The target is a head-tail joining protein from Stenotrophomonas.

Target sequence: MSDADMAFADLHVDLFEVFGRDGTVRRGSADAVPVRVVIEQGVERYGTNGEVVATVTVLSFMSSQWVPSAGDVVAVGAWIKKVEVLDSDDGFVAKAVMYG

Starting nanobody, numbered sequentially along the chain: EVQLVESGGGLVQPGGSLRLSCAASGRTFSLDSMGWFRQAPGQEREFVALIDLDEGLTDYSDSAKGRFTISRDNAKNTVYLQMNSLKPEDTGVYFCAANEPGGVDPQYWGQGTQVTVSS

Predicted structure:
């Protein structure tokens, strides 16, 4: 592991500490696991002509803590939603599009 | 505007049961979730149970899991908390809370209903 890789990982942990919220995630019938997530609401998705075709909620996870899959249930405060699809995972941050 | 009115609190012996109700009125079609929080004297309000009003997904605190069940009656805009195997540490004021899709933290609160678990 390079020094640059360690510094990049540390930056992501710091950003989750600043912008994240504590919650839980559960998969199937398994017990809920504590997680810290960043919630982005109102994220616009664009079509081929640059028009907005959807507005979604995206949850970011630290990939070392959790990699979301369709059907995972996330609860934060009074907010509870199901993962629709894994959007991306760059090895540090995994992002999921949420239902609703 | 949404109003929440709790009922069903009372005095009960350890091991007993109570069923709390929370009736929502007003712009209830805009609600995304409803749930229950509780507060003992001198302590912060703590999460108990939550239900999503679309799919019916539920979440419980560790202390509630296995003993409490949240449910809803969409026709009556009402949620319920069935509390079984009550313990003295469950004593407190139970607040109904509700949220709209744009928020993570509760936007609406009821007045609370007292639950006392004592021999």
């Amino acid at each position: 592991m390079s020094d640059a890789d360690m510094a990049f990982a540390d930056l992501h942990v710091d950003l989750f500490e600043v912008f994240g919220r504590d919650g839980t995630v559960r998969r199937g019938s398994a017990d809920a696991v504590p997680v810290r997530v960043v919630i982005e609401q109102g994220v616009e998705r664009y079509g081929t002509n640059g028009e907005v075709v959807a507005t979604v909620t995206v949850l970011s996870f630290m990939s070392s803590q959790w990699v979301p899959s369709a059907g995972d249930v996330v609860a934060v405060g009074a907010w509870i939603k199901k993962v629709e699809v894994l959007d991306s995972d760059d090895g540090f941050v995994a992002k999921a599009v949420m239902y609703g | 505007e949404v109003q929440l009115v709790e009922s069903g609190g009372g005095l009960v012996q350890p091991g007993g049961s109570l069923r709390l109700s929370c009736a929502a009125s007003g712009r209830t079609f805009s609600l995304d979730s409803m749930g229950w929080f509780r507060q003992a004297p001198g302590q912060e309000r703590e999460f108990v149970a939550l239900i999503d009003l679309d799919e019916g997904l539920t979440d419980y605190s560790d202390s509630a899991k296995g003993r409490f069940t949240i449910s809803r009656d969409n026709a009556k805009n009402t949620v319920y908390l069935q509390m079984n195997s009550l313990k003295p540490e469950d004593t407190g004021v139970y607040f109904c809370a509700a949220n709209e899709p744009g928020g993570v933290d509760p936007q609406y609160w009821g007045q609370g209903t007292q639950v006392t678990v004592s021999s």

All structures and all changes in binding described here are computational predictions, and none has been checked by experiment.

## Round 1: E55D

Glu55, in the binder's CDR2, forms a salt bridge with the target's Lys82. E55D keeps the negative charge but shortens the side chain by one methylene group.

The variant ranks about the same as the starting design, which remains the template. Asp55 makes no lasting contact with the target, presumably because it falls short of the lysine. Since the salt bridge disappears at no evident cost, it probably contributes little, as is common for charge pairs exposed to water.

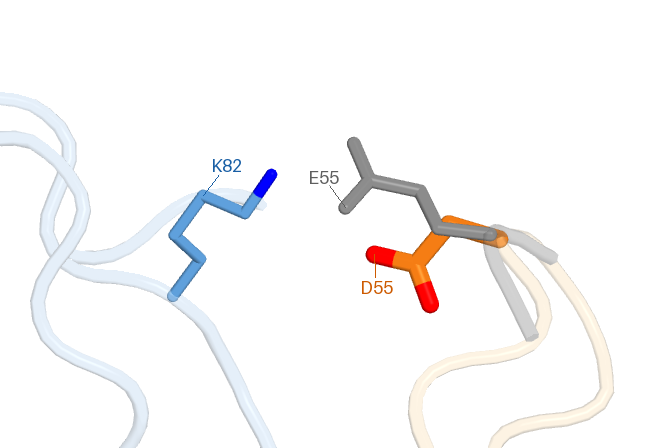
E55D beside the target's Lys82, with the old side chain in gray, the new one in orange and target residues in blue. Here and below, any dashes link polar atoms that lie close in one sampled model; only those that persist from model to model count as bonds in the text.

## Round 2: L57F

Binder Leu57, also in CDR2, rests against Val73, Ile80 and Lys81 on the target's strands. L57F replaces its branched aliphatic side chain with an aromatic ring.

This mutation is predicted to bind far worse. The variant has no reliable placement on the target, so there are no new contacts to read. Both residues are hydrophobic, which suggests a problem of shape: a broad, rigid ring may not fit where leucine does.

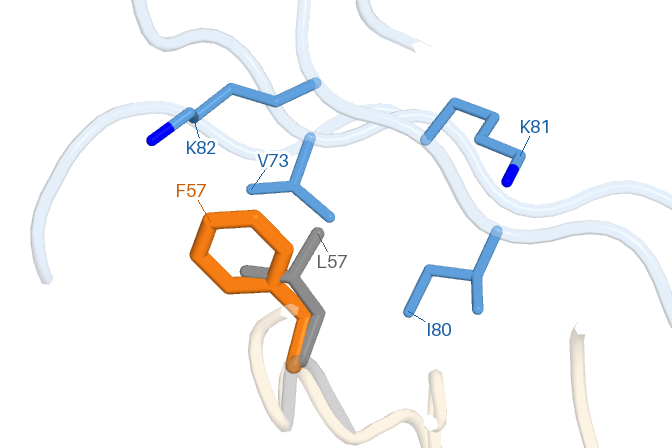
L57F laid onto the template's pose, near target residues Val73, Ile80, Lys81 and Lys82.

## Round 3: S33W

In CDR1, the binder's Ser33 hydrogen-bonds to the backbone of Ala78, a loop residue of the target. S33W puts the largest side chain in its place.

The variant comes out far behind in the prediction, and its binding geometry is uncertain. A serine that reaches the target's backbone probably has little room around it. Tryptophan would both remove the hydroxyl and crowd that space.

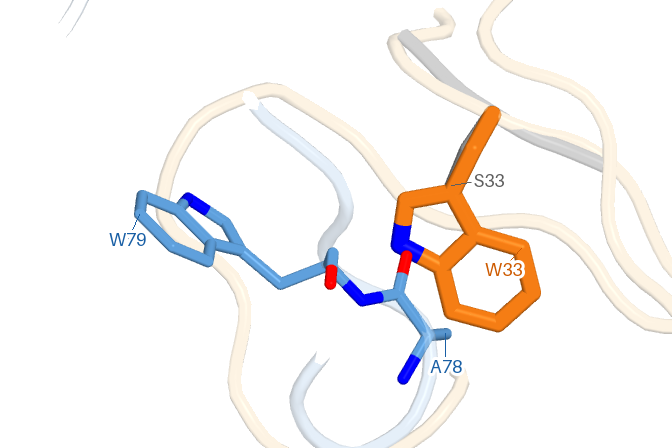
S33W superimposed on the template's pose, with the target's Ala78 and Trp79.

## Round 4: S33M/V104E

S33M again replaces the serine that bonds to target Ala78, while V104E changes CDR3. There, binder Val104 sits against the target's Ile39, Val76 and Trp79 and forms a backbone-to-backbone hydrogen bond with Ala78.

Together the mutations rank far worse, and no trustworthy complex emerges. Methionine cannot supply the serine's hydrogen bond, and glutamate brings a charge to a hydrophobic patch. Either could be responsible, and this round cannot separate them.

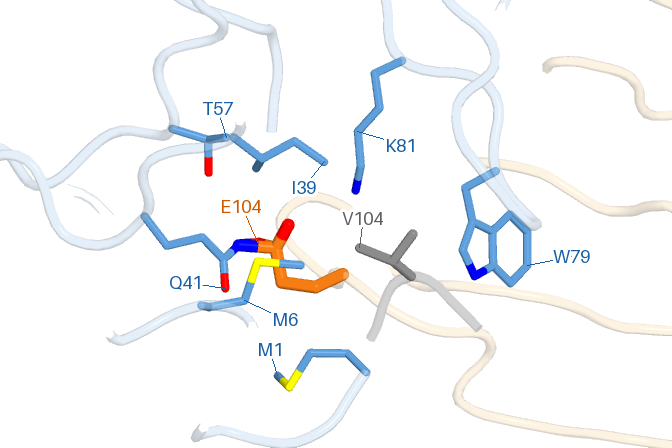
V104E, shown with target residues including Ile39, Gln41, Trp79 and Lys81.

## Round 5: L57G

L57G removes the side chain with which binder Leu57 covers the target's Val73, Ile80 and Lys81.

The mutation is predicted to be very harmful, leaving the binder without a well-defined pose. Glycine gives up the hydrophobic contact and may also loosen CDR2. Read alongside L57F, this suggests that the site needs filling, but by a side chain close to leucine in size and shape.

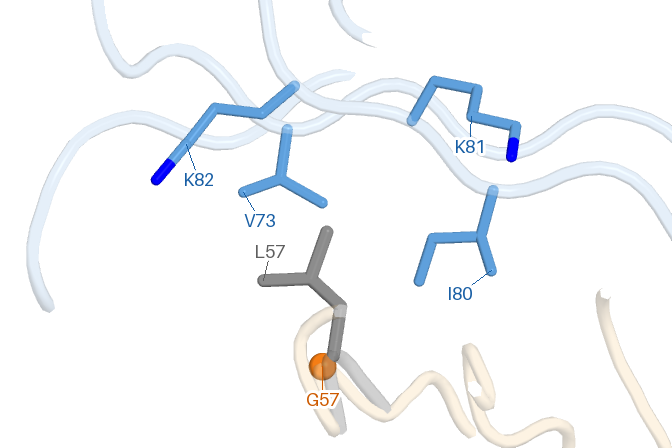
L57G overlaid on the template's pose, next to the target's Val73, Ile80, Lys81 and Lys82.

## Round 6: L50F

Leu50 of the binder's CDR2 lies against target Ala78, Trp79 and Ile80, where a loop runs into a strand. L50F makes this residue larger and aromatic.

The variant ranks worse, and the template stays unchanged. Its pose is too uncertain for the contacts to be interpreted. One plausible reading is that the ring overfills the space and holds the two surfaces apart.

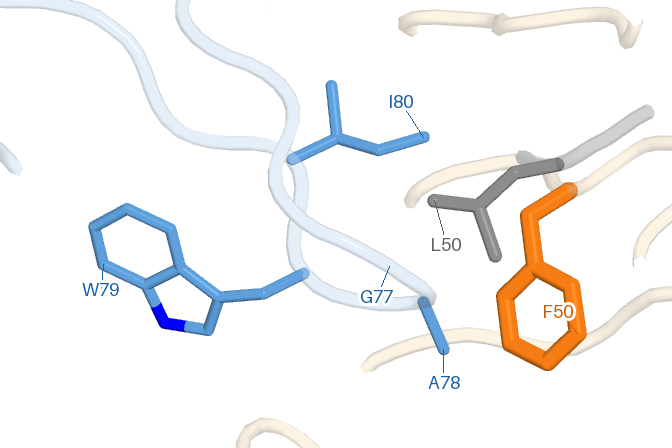
L50F with the target's Gly77, Ala78, Trp79 and Ile80.

## Round 7: G103Q/V104I

These mutations change neighbors in CDR3. Binder Gly103 only grazes the target's Gln41 and Trp79, whereas Val104 occupies the patch formed by target Ile39, Val76 and Trp79.

The pair is predicted to bind better and becomes the new template. Ile104 keeps the same hydrophobic partners and the backbone hydrogen bond with target Ala78, while Gln103 just brushes Trp79. Isoleucine's extra carbon may fill the patch more fully, or glutamine may stiffen a glycine-rich loop. The contacts change too little to tell, and neither mutation is tested alone.

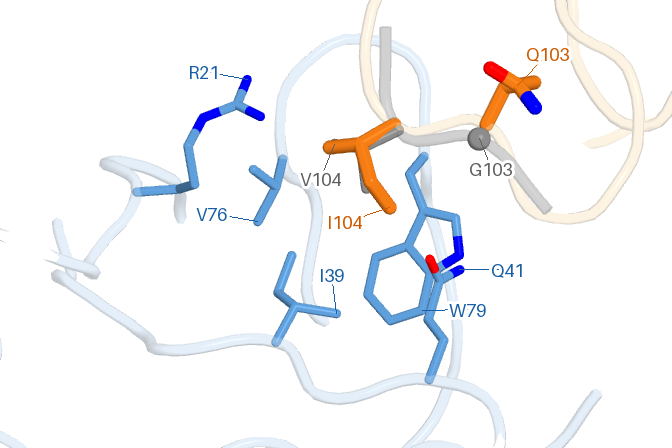
G103Q/V104I among the target's Arg21, Ile39, Gln41, Val76 and Trp79.

## Round 8: P106G

Binder Pro106, in CDR3, leans on the target's Ala78. P106G swaps the most constrained residue for the most flexible.

The variant comes out behind in the prediction. Gly106 has no stable contact, and the interface rearranges elsewhere. Binder Ser33 moves its hydrogen bond from the backbone of target Ala78 to that of Ile80, binder Asp32 bonds to target Trp79, and binder Asp52 pairs with target Lys81. Meanwhile, binder Glu55 and Asp59 lose their contacts with target Lys82 and Ala75, respectively.

The proline probably helps hold CDR3, and with it the whole binder, in position. The new polar contacts do not appear to make up for its loss.

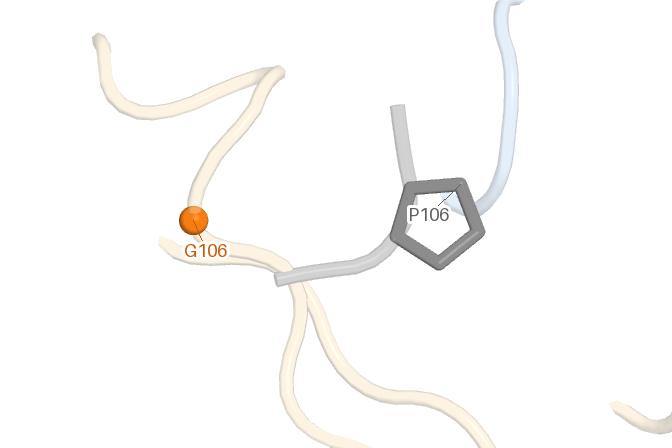
P106G with the previous binder laid onto the new pose, where no target residue is near enough to be drawn.

## Round 9: E55Y/N99W

E55Y replaces the binder glutamate that pairs with target Lys82. N99W replaces a CDR3 asparagine that touches target Ala78.

This combination is predicted to bind much worse, with no dependable pose. Round 1 suggests that losing the salt bridge is not enough to explain it. Added bulk is a likelier cause, perhaps from tryptophan near the closely surrounded Ala78, although tyrosine cannot be ruled out.

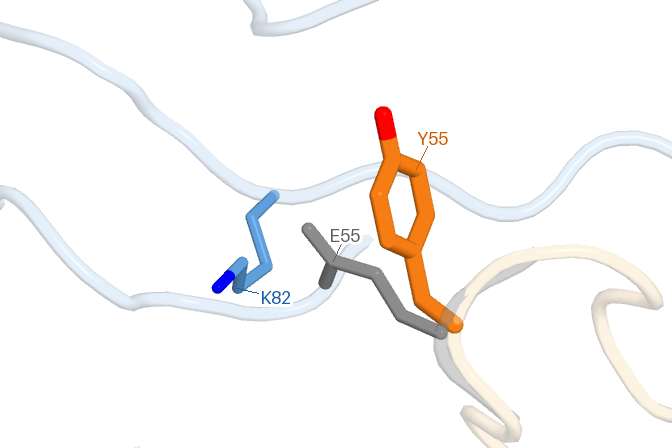
E55Y placed on the template's pose, beside the target's Lys82.

## Round 10: D52E

Asp52, in the binder's CDR2, makes only marginal contact with target Ile80. D52E extends the acidic side chain by one methylene group.

The prediction is essentially unchanged, so the mutation is not kept. Glu52 now packs against Ile80 and forms a salt bridge with target Lys81. Binder Asn99 also gains a hydrogen bond to the backbone of target Ala78, but binder Leu57 loses touch with target Val73. These gains and losses may cancel, which shows why a new salt bridge should be judged together with the rest of the interface.

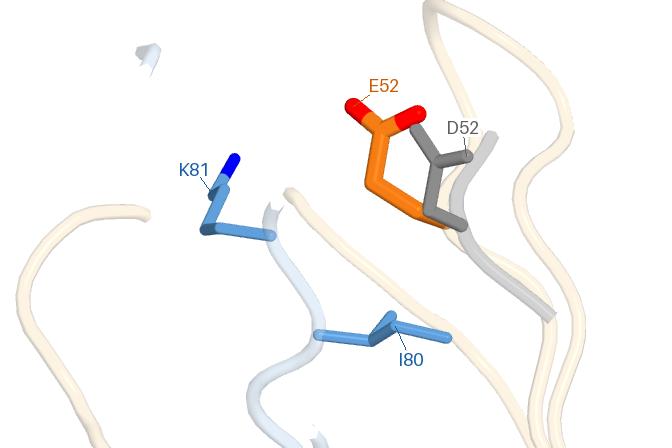
D52E next to the target's Ile80 and Lys81.

## Round 11: G102L/I104N

In the template's CDR3, Gly102 hydrogen-bonds through its backbone to target Gln41, and Ile104 covers target Ile39, Val76 and Trp79. G102L adds a side chain at the first position, and I104N makes the second polar.

The variant ranks far worse and cannot be placed on the target with confidence. Leucine may disallow a backbone shape that glycine adopts easily, and asparagine is a poor partner for a hydrophobic surface. The damage cannot be assigned to either one.

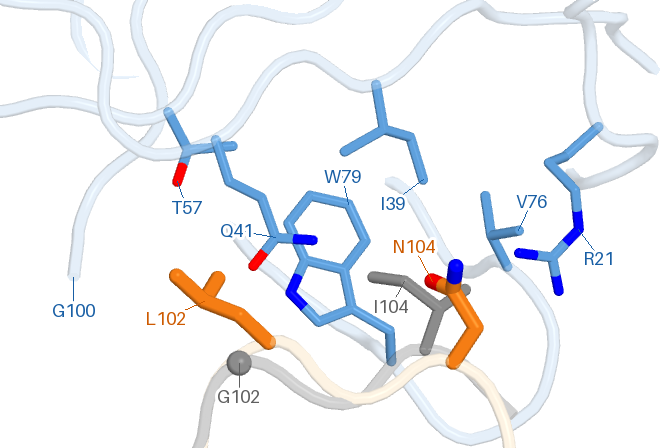
G102L/I104N with target residues including Ile39, Gln41, Val76 and Trp79.

## Round 12: I104D

I104D changes only binder Ile104, which packs on the target's Ile39, Val76 and Trp79 and shares a backbone hydrogen bond with Ala78.

On its own, this mutation is predicted to be very harmful, and again no reliable pose results. Aspartate would have to shed water to sit on these nonpolar side chains, while offering little hydrophobic surface in return. The same reasoning could apply to the glutamate and asparagine tried here in rounds 4 and 11.

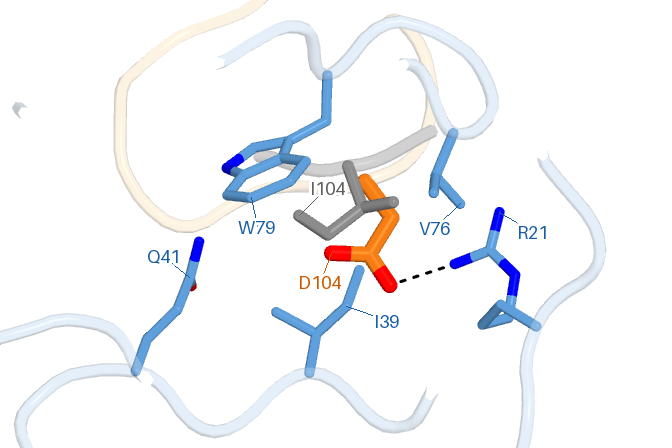
I104D with the target's Arg21, Ile39, Gln41, Val76 and Trp79.

## Round 13: D105E

Binder Asp105, in CDR3, forms a salt bridge with Arg21 on a target strand. D105E preserves the charge and lengthens its reach.

The variant is predicted to bind worse. Glu105 still pairs with Arg21, so the contacts alone do not explain the drop. The longer side chain may make the bridge with poorer geometry, or give up more freedom of movement in doing so.

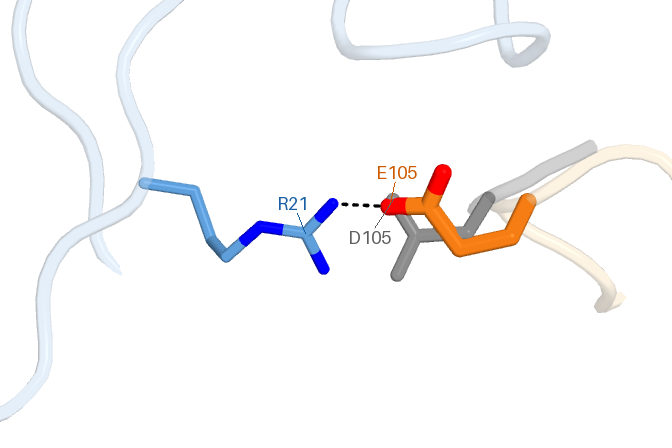
D105E and the target's Arg21.

## Round 14: D52S

D52S turns binder Asp52, which scarcely reaches target Ile80, into a small, uncharged serine.

This variant comes out ahead in the prediction and takes over as the template. Ser52 touches Ile80 just as lightly, and the salt bridge between binder Glu55 and target Lys82 is lost, so no new contact accounts for the gain. Possibly an unpaired charge beside the hydrophobic Ile80 carries a cost that serine avoids. Glutamate in round 10 keeps that charge, and even with a lysine partner it only breaks even.

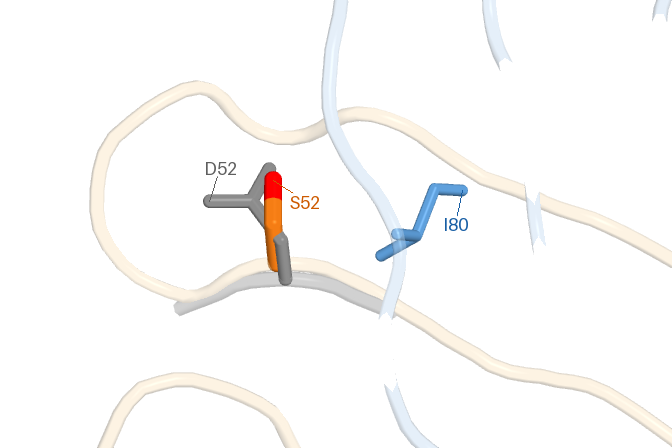
D52S beside the target's Ile80.

## Round 15: D59M

In the current template, Asp59 of CDR2 hydrogen-bonds to the target's Thr24 and touches Ala75. D59M exchanges it for a longer, flexible, nonpolar side chain.

The mutation ranks better and is carried forward in the new template. Met59 gives up the hydrogen bond but lies across two target strands, contacting Thr24, Val25 and Arg26 on one and Val73, Val74 and Ala75 on the other. Covering this largely nonpolar surface is probably worth more than the polar bond it replaces.

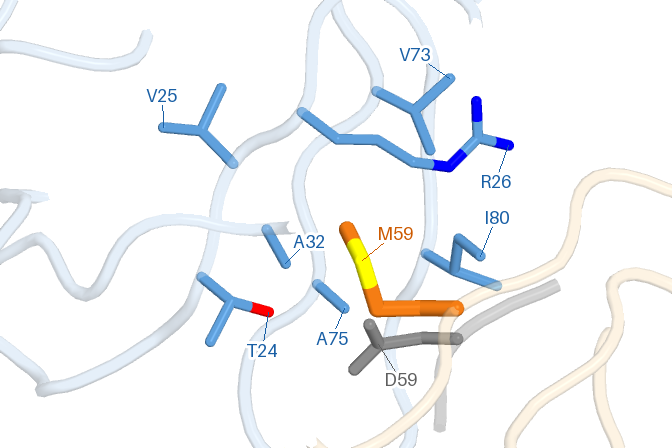
D59M with target residues including Thr24, Val25, Arg26, Val73 and Ala75.

## Round 16: N99L/I104M

N99L alters the binder asparagine that rests on target Ala78. I104M alters the isoleucine on target Ile39, Val76 and Trp79, whose backbone now bonds with both Ala78 and Trp79.

The pair comes out behind the template in the prediction. Leu99 adds contact with target Trp79, and Met104 keeps the isoleucine's interactions while also reaching target Gln41. However, binder Gly102 loses its backbone hydrogen bond to Gln41. Methionine may intrude on that bond, or leucine may shift the loop, and the two effects cannot be separated here.

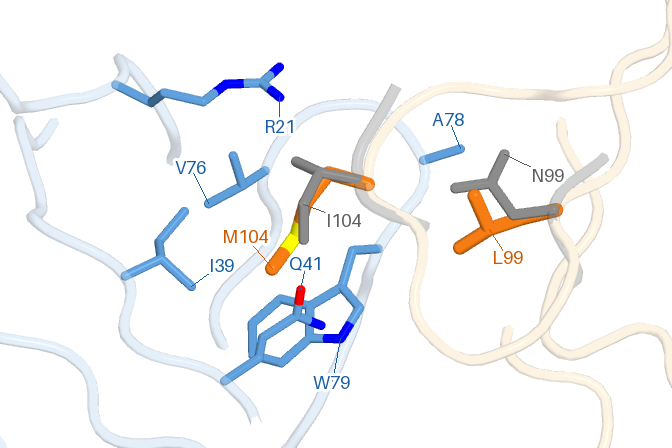
N99L/I104M among target residues including Ile39, Gln41, Val76, Ala78 and Trp79.

## Round 17: L50D

Binder Leu50 now packs against the target's Ala78 and Ile80. L50D substitutes a shorter, charged side chain.

The variant is predicted to bind far worse. Asp50 still touches Ala78 but no longer reaches Ile80, so it loses hydrophobic contact and probably buries an unpaired charge. Since phenylalanine also ranks worse here, the position seems to need both nonpolar character and moderate size.

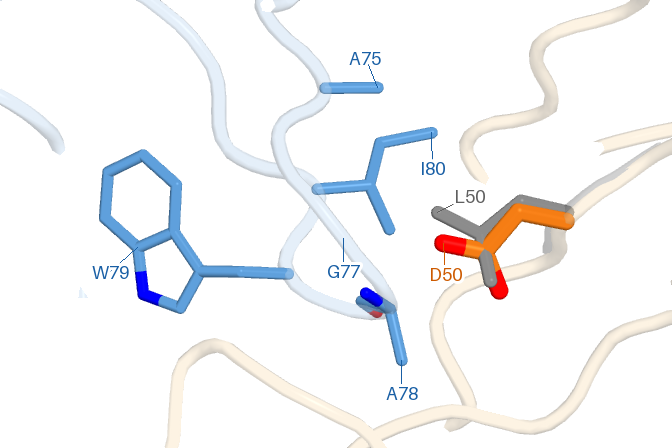
L50D with the target's Ala75, Gly77, Ala78, Trp79 and Ile80.

## Round 18: D105L

D105L replaces the binder aspartate that pairs with target Arg21 by a hydrophobic leucine.

The mutation is predicted to be very harmful. Leu105 cannot form the salt bridge and makes only glancing contact with the arginine. Unlike the bridge from binder Glu55, this one appears to matter, and the milder setback with glutamate suggests that charge comes first and length second.

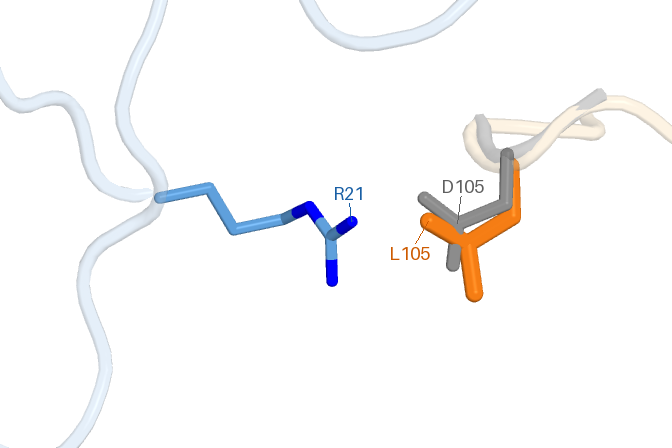
D105L beside the target's Arg21.

## What the target wants from a binder

The best design is the template from round 15, which carries D52S/D59M/G103Q/V104I. It is predicted to bind far better than the starting nanobody, and its interface is modelled with confidence.

Final sequence: EVQLVESGGGLVQPGGSLRLSCAASGRTFSLDSMGWFRQAPGQEREFVALISLDEGLTMYSDSAKGRFTISRDNAKNTVYLQMNSLKPEDTGVYFCAANEPGQIDPQYWGQGTQVTVSS

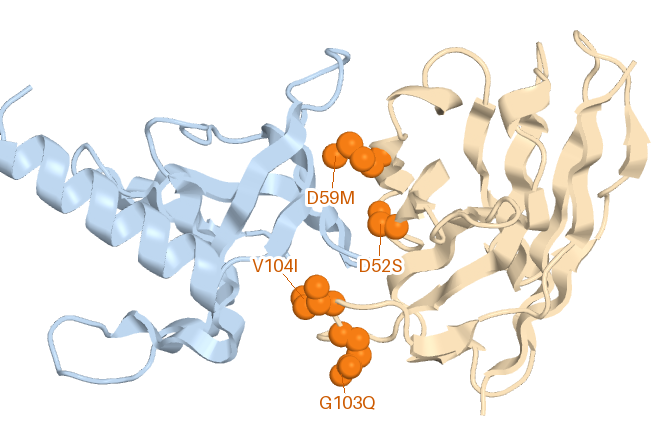
The whole final complex, with the target in pale blue, the binder in pale orange and the side chains that differ from the start as orange spheres.

The predictions favor well-fitted, nonaromatic hydrophobic side chains on the target's strands. Binder position 104 suits isoleucine or valine against target Ile39, Val76 and Trp79. Positions 50 and 57 favor leucine on either side of target Ile80, and position 59 favors methionine spanning the strands that hold target Thr24 and Ala75.

Among the polar contacts, the clearest preference is for aspartate at binder position 105, opposite target Arg21. Small residues appear to suit positions 33 and 52, both serine in the final design, and Pro106 is worth keeping against target Ala78. The salt bridge to target Lys82 looks dispensable.

The final model also has backbone hydrogen bonds from binder Thr58 to target Arg26, from Gly102 to target Gln41, and from Ile104 to target Ala78 and Trp79. Binder Asp32 pairs with target Lys81, and framework Lys65 reaches the target's Asp31 and the backbone of Ser29. No round isolates the value of these contacts.

The predictions argue against aromatic bulk at binder positions 33, 50 and 57, against charge at 50 or 104, and against glycine at 57 or 106. They favor a close chemical and steric match at each site over simply adding contacts.